Nanobody swaps against a bacterial RelE/ParE family toxin

A helical tyrosine, with a large ring and a polar tip, is the most distinctive residue on the patch of protein considered here. The target is a type II toxin-antitoxin system toxin of the RelE/ParE family, and the binder is a nanobody. Structures and binding changes alike come from computation, not from the lab.

Target sequence: MLSETFEVQFTDEAIANYDRLDADMKRRVNTALNTLVNNPLFGPNITKLHGRYAGLYRYRVGRYRIIYRIDKQHRKCIIRGIRTRGKAYAP

Starting nanobody: EVQLVESGGGLVQPGGSLRLSCAASGGRISFYPMGWFRQAPGKEREFVAAIFQILGSIAYADSVKGRFTISADNSKNTAYLQMNSLKPEDTAVYYCAKIGAFGADDWGQGTLVTVSS

In silico complex, binder last:
Amino acid sequence: MLSETFEVQFTDEAIANYDRLDADMKRRVNTALNTLVNNPLFGPNITKLHGRYAGLYRYRVGRYRIIYRIDKQHRKCIIRGIRTRGKAYAP
Amino acid sequence: EVQLVESGGGLVQPGGSLRLSCAASGGRISFYPMGWFRQAPGKEREFVAAIFQILGSIAYADSVKGRFTISADNSKNTAYLQMNSLKPEDTAVYYCAKIGAFGADDWGQGTLVTVSS
């Protein structure tokens, strides 16, 4: 089965972040991940990061940010963290 | 990399049931899409069913809809394929696999299901 979408992968830290979310936030994050699978590059909640965080993106989900990297060659969206705005770097 | 081990295959009469298991290691099965595929003798491997839990996604091949059910038990990191109303046409080696952007990869070794009258 060949797919034109992105494969979502999680780092160990991102999994730990996910596990700490309550049920409502998990549902919202799951919806966001479905959006990222289809288009991780552009969207109203997506910001490309710059400076010392160049190569990373963030997706806003309420007070949380999904921090991720895109590997275009392998069509992977690697989730690096899911943290509140105060703990996620926001350039 | 995910490692997958299938079990539960065997010989069953038409109309019977079997449950296949796919025990996973190297990652949590709720966080990636995984599926069941099968290969009958002399035929190409074909899709049977898939599940991606965090996206709430389940899919079945038309030939098995209503008869087969894919599920998972996250506490055992194991996916299941419940096969009911089995037919001789379901005879195949069944494989589980992680589904990536370019199709299935990280295959198990397979488990043989034989449905014969």

Numbering runs sequentially along each chain, with no antibody scheme. Every swap is in the binder and is made on the best design so far, and a trial's swaps are carried forward only if it improves on that design.

The first trial combines R28T and F31Y in CDR1 with A101P and F102T in CDR3. The starting design cannot be placed reliably on the target, so the old residues have no known partners. We'd expect this variant to bind more weakly than the start. Its placement is also uncertain, leaving no contacts to explain the drop.

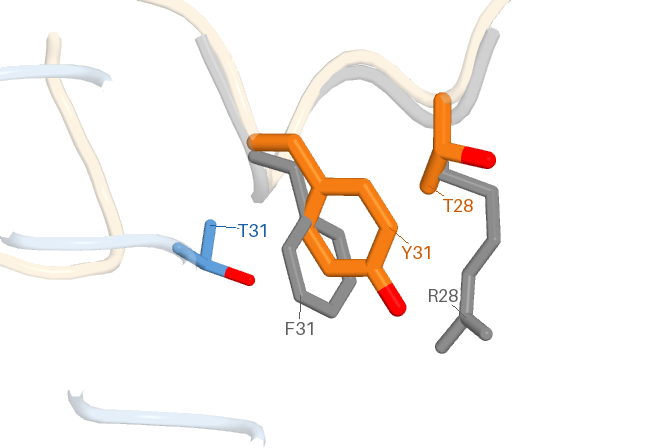
F31Y and R28T near target Thr31, with the old binder overlaid on the new pose, old side chains gray, new ones orange and target residues blue. Each close-up shows one of several predicted models, with close polar atoms joined by dashes; the discussion ignores those that don't recur across predictions.

I54V shortens a CDR2 side chain, while G100L adds one in CDR3, again at positions without known contacts. The mutant is predicted to bind about as well as the start. Its docking stays unresolved, and the starting design is retained.

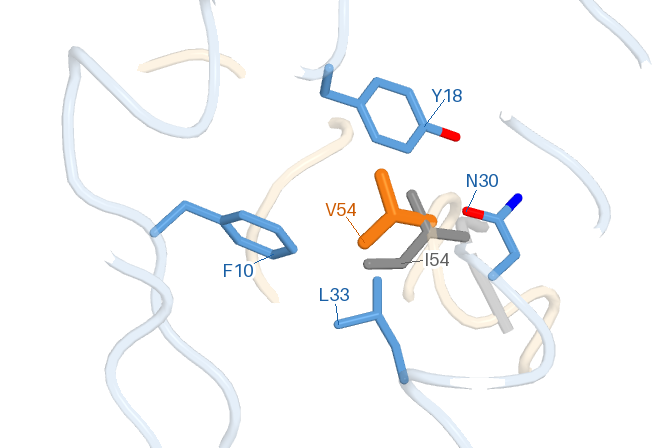
I54V with target Phe10, Tyr18, Asn30 and Leu33.

R28V, F31V, I54N and K98H alter all three loops, removing a long basic side chain from each of CDR1 and CDR3. The computed result is a regression from the start. No dependable binding mode emerges, so the cause is unknown.

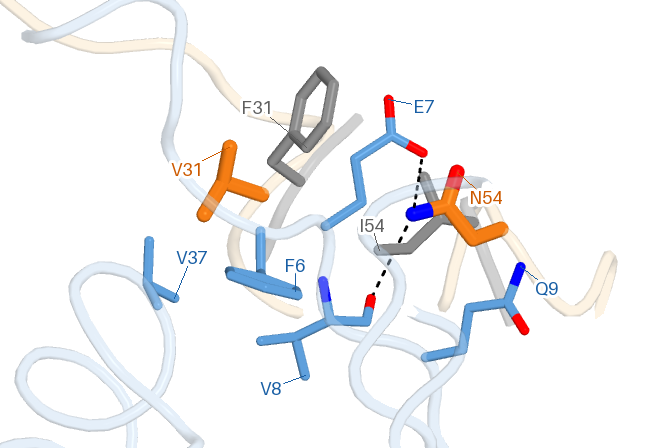
I54N and F31V with target Phe6, Glu7, Val8, Gln9 and Val37, the old binder overlaid on the new pose.

I54S and G100H put polar residues in place of an isoleucine and a glycine. Against the start, this variant loses on predicted affinity. The same positions tolerated valine and leucine, which hints that at least one prefers a nonpolar residue, though there is no trustworthy structure to check.

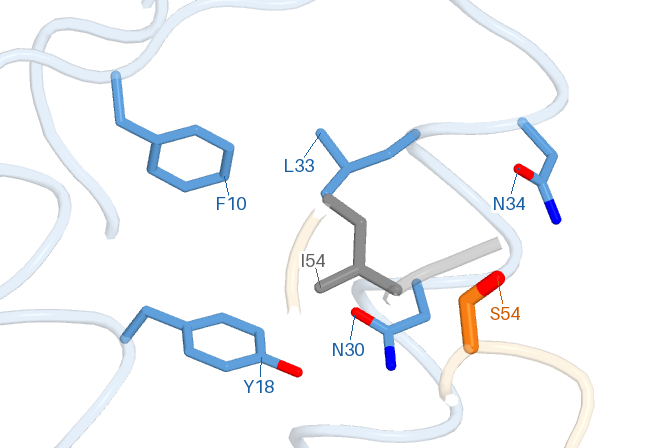
I54S with target Phe10, Tyr18, Asn30, Leu33 and Asn34.

F31Y adds a hydroxyl to the CDR1 ring, and F102V trades the CDR3 ring for a small branched side chain. We'd expect weaker binding than the start's. The complex remains too uncertain to say which swap matters.

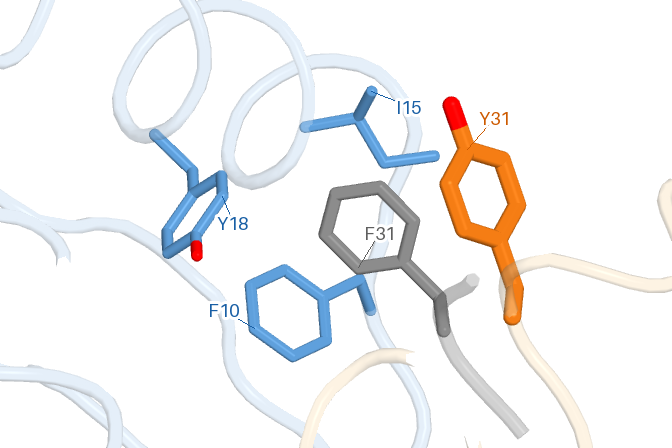
F31Y with target Phe10, Ile15 and Tyr18.

Another trial pairs F31Y with F102W, enlarging the CDR3 ring. This mutant should bind less avidly than the start, according to the model, and it too has no settled position. F31Y is common to three weaker variants, but it is never tested alone.

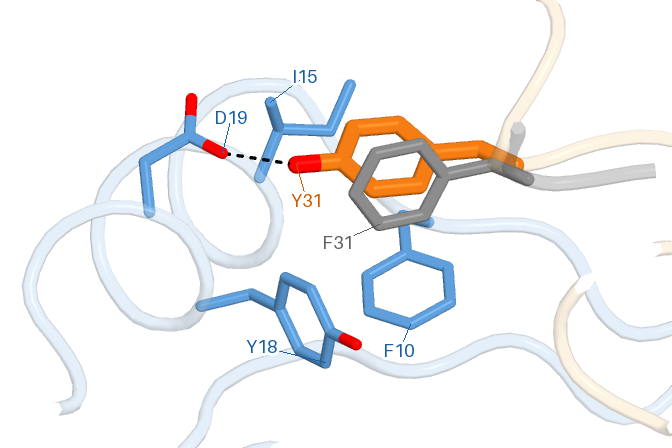
F31Y with target Phe10, Ile15, Tyr18 and Asp19.

R28P and F31V make CDR1 less bulky, while F102Y and G103S add hydroxyls to CDR3. The prediction is a step back from the start. With the interface still undefined, no structural reason can be given.

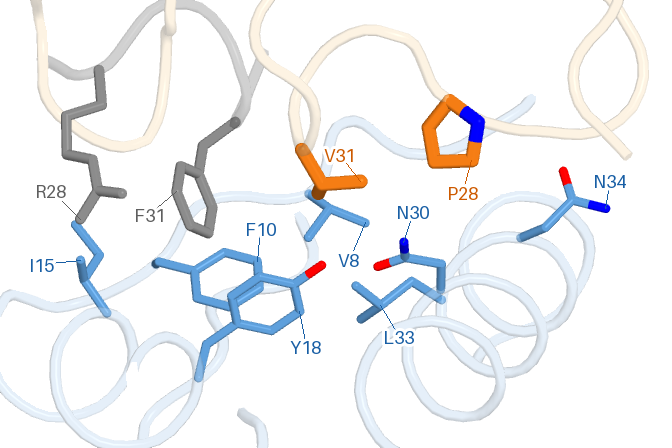
F31V and R28P with target Val8, Phe10, Ile15, Tyr18, Asn30, Leu33 and Asn34.

Q53E and S57R introduce opposite charges into CDR2, replacing neutral residues with no established partners. Against the start, the variant wins on predicted affinity and becomes the best design so far. The nanobody now has a credible placement. Its Arg57 hydrogen bonds to target Asn34 and lies against Val37, while its Glu53 makes no lasting contact. Arginine plausibly suits this helix because it offers both a polar tip and a long aliphatic stem, although the two swaps are not separated here.

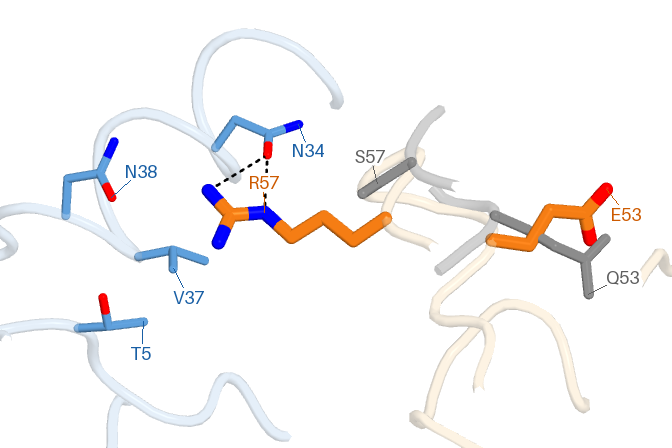
S57R and Q53E with target Thr5, Asn34, Val37 and Asn38.

R57S takes that arginine off target Asn34 and Val37, and I99V trims a CDR3 residue that grazes target Glu7. We'd expect binding to be weaker than that of the best design so far. Neither Ser57 nor Val99 keeps steady contact with the toxin. Serine is probably too short to reach the helix, which supports a role for Arg57 without excluding an effect at position 99.

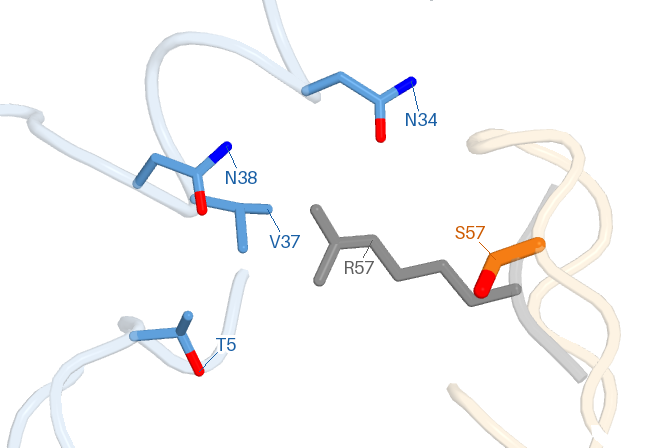
R57S with target Thr5, Asn34, Val37 and Asn38.

F52M, I54V, L55S and F102H change four hydrophobic residues. On the target, the binder's Phe52 brushes Val8, its Ile54 sits against Phe10, Tyr18 and Leu33, and its Phe102 rests on His74. Its Leu55 covers Leu33 and Asn34, with a backbone hydrogen bond to the latter. The mutant is predicted to bind far less avidly than the best design so far. The defined placement disappears, likely because so much nonpolar contact is removed at once.

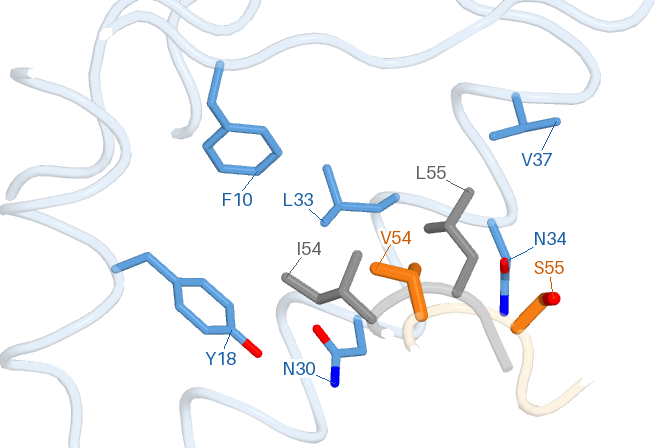
I54V and L55S with target Phe10, Tyr18, Asn30, Leu33, Asn34 and Val37.

S30K lengthens a CDR1 residue that has no steady partner, and F52N replaces the ring that brushes target Val8. The computed result is an improvement on the best design so far, and both swaps are carried forward. Lys30 just reaches target Tyr18, while Asn52 has no consistent contact at this stage. Elsewhere, the binder's Arg28 leaves target Ile15, and its Asp105 comes near the like-charged target Glu7. These contacts do not readily explain the gain.

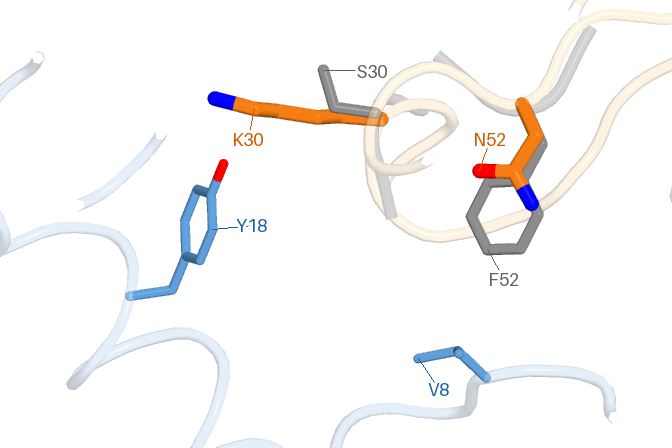
F52N and S30K with target Val8 and Tyr18.

P33D in CDR1 and A59Y in CDR2 alter residues beside the toxin's N-terminus, where the proline lightly touches Leu2 and the alanine Met1 and Leu2. Against the best design so far, the variant loses on predicted affinity. Neither new residue holds a contact. A charge or a bulky ring may fit poorly beside these nonpolar target side chains.

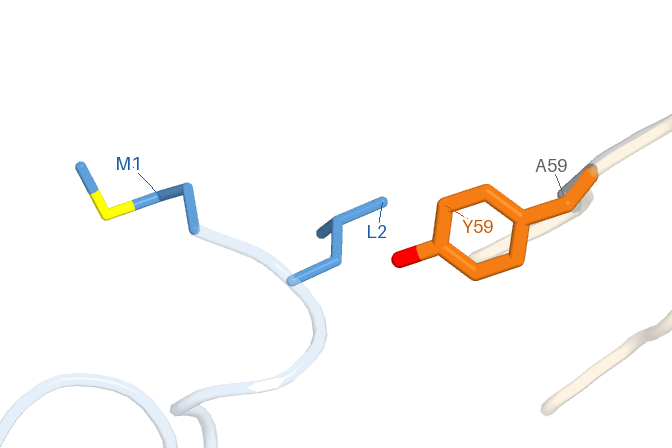
A59Y with target Met1 and Leu2.

I99V and F102L both shrink CDR3 side chains. Ile99 by now has no steady partner, and Phe102 lies against target His74 and Arg75. We'd expect stronger binding than that of the best design so far, so the pair is kept. Leu102 preserves both contacts, and Val99 skims target Met1 and Glu7. The binder's Ala59 settles onto target Leu2 and its Ala101 onto Phe6, while its Asp105 is no longer close to Glu7. The slimmer loop may seat better. Since I99V also appeared in a weaker variant, suspicion there falls more heavily on R57S.

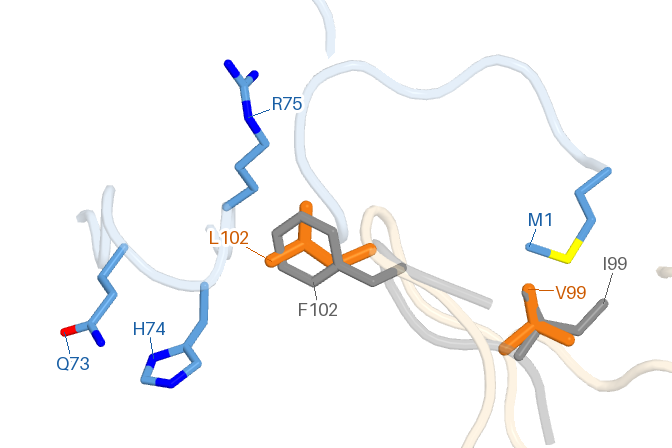
F102L and I99V with target Met1, Gln73, His74 and Arg75.

Y32W enlarges a CDR1 ring that grazes target Phe10, and G100A adds a methyl group where CDR3 grazes target Glu7. In the model, this mutant should bind less avidly than the best design so far. Trp32 only brushes target Gln9, and Ala100 stays in marginal contact with Glu7. The binder loses a hydrogen bond that Asn52 had by then formed with target Glu4, along with Ala101's contact with Phe6. The extra bulk may nudge the loops out of position.

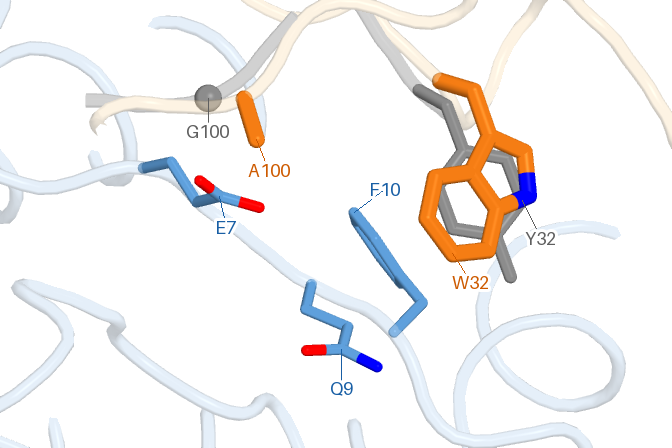
G100A and Y32W with target Glu7, Gln9 and Phe10.

F31I replaces a ring nestled against target Phe10, Ile15 and Tyr18. L55D accompanies it, putting a charge where leucine meets target Glu4, Leu33, Asn34 and Val37 and hydrogen bonds to Asn34 through its backbone. The prediction is a large regression from the best design so far. The nanobody docks differently, with Ile31 retaining Phe10 and Tyr18 but not Ile15. Asp55 ends up by target Thr11 and Asp12, hydrogen bonded to the Asp12 backbone yet close to its negative charge. A carboxylate probably cannot stand in for leucine on the Leu33 and Val37 surface, though the lost ring may contribute too.

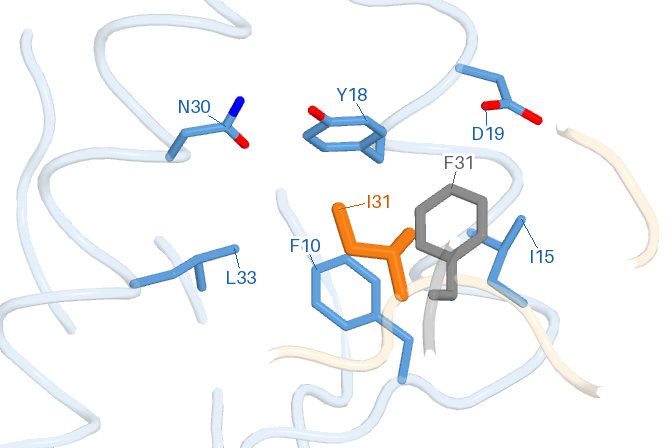
F31I with target Phe10, Ile15, Tyr18, Asp19, Asn30 and Leu33.

N52R and L55P in CDR2 come with V99I and A101P in CDR3. Asn52 hydrogen bonds to target Glu4, Leu55 has the contacts just described, and Val99 skims target Met1 and Glu7. Ala101 touches target Phe6 and makes a backbone hydrogen bond to Glu7. Against the best design so far, the variant loses heavily on predicted affinity. Arg52 gains a salt bridge with Glu4, but Pro55 keeps only its contact with Leu33 and Asn34, Ile99 has no steady partner, and Pro101 moves to target Lys76. Both replaced residues' backbone bonds vanish, as do hydrogen bonds from the binder's Ile54 and Arg57 and the contact of Leu102 with target Arg75. Proline lacks an amide hydrogen and restricts the backbone, which could explain much of this disruption.

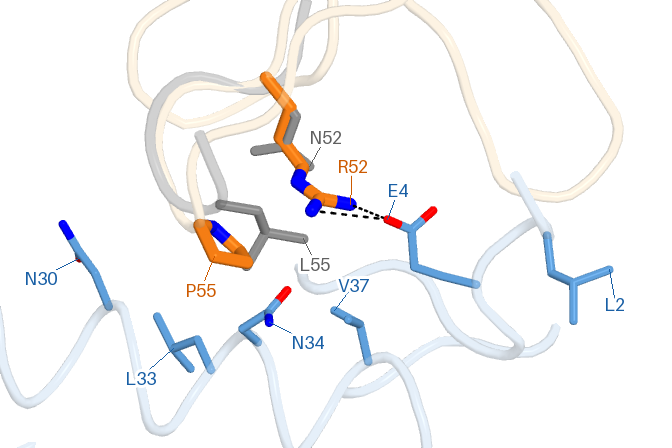
L55P and N52R with target Leu2, Glu4, Asn30, Leu33, Asn34 and Val37.

P33A, M34V, I54L and D105S span all three loops. Pro33 brushes target Leu2, and Met34 and Asp105 have no steady partners. Ile54 lies against target Phe10 and Tyr18, with a backbone hydrogen bond to Asn30. We'd expect stronger binding than that of the best design so far, and all four swaps are kept. Leu54 retains those interactions and also fits against Asn30 and Leu33, while the binder's Arg57 gains contact with target Glu4. Ala33 still brushes Leu2, and Val34 and Ser105 remain unengaged. Leucine's different branching may fill the site better, but no variant isolates it.

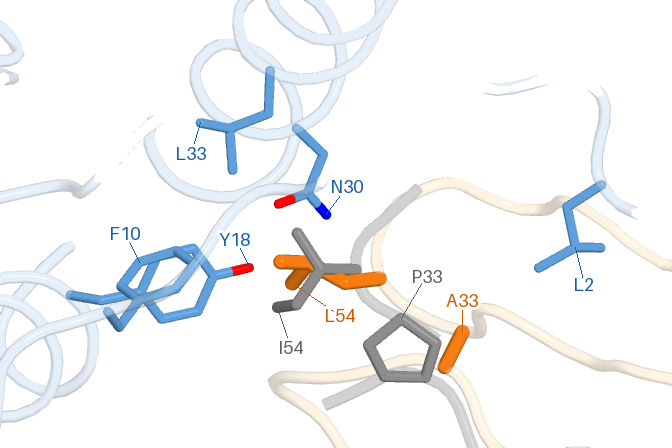
I54L and P33A with target Leu2, Phe10, Tyr18, Asn30 and Leu33.

This last variant is the best overall, with a confidently modelled interface and far stronger predicted binding than the start. It carries S30K, P33A, M34V, F52N, Q53E, I54L, S57R, I99V, F102L and D105S.

Final nanobody: EVQLVESGGGLVQPGGSLRLSCAASGGRIKFYAVGWFRQAPGKEREFVAAINELLGRIAYADSVKGRFTISADNSKNTAYLQMNSLKPEDTAVYYCAKVGALGASDWGQGTLVTVSS

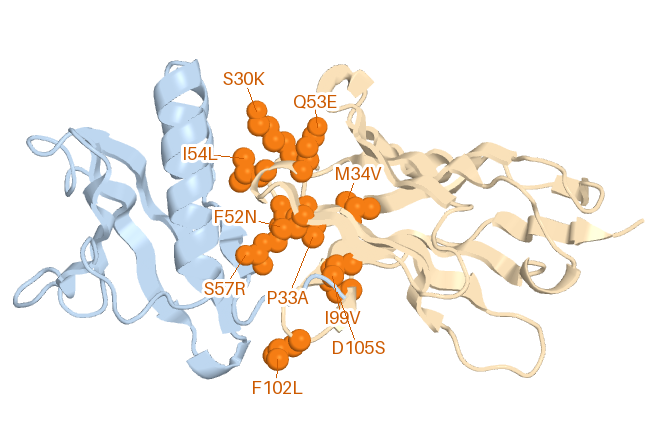
The whole final complex, with the target pale blue, the binder pale orange and side chains that differ from the start as orange spheres.

The predictions favor a hydrophobic core made of the binder's Phe31, Leu54 and Leu55, covering target Phe10, Ile15, Tyr18, Leu33 and Val37. Backbone hydrogen bonds from positions 54 and 55 tie it to target Asn30 and Asn34. At its rim, the favored binder has long basic side chains, with Arg57 bonding to Asn34, Lys30 lying against Tyr18 and Arg28 forming a salt bridge with Asp19. A modest polar residue, Asn52, serves target Glu4.

The toxin's Met1 and Leu2 are met by small nonpolar binder residues, Ala50, Ala59 and Val99, together with framework Phe37 and Phe47. In CDR3, Ala101 contacts target Phe6 and bonds to Glu7 through its backbone, while Leu102 covers His74 and Arg75. The predictions argue against replacing Phe31, shortening Arg57, putting polar residues at 54 or 55, placing proline at 55 or 101, and adding bulk at 32 or 59. Each warning rests on combined swaps, so it is an inference about the position.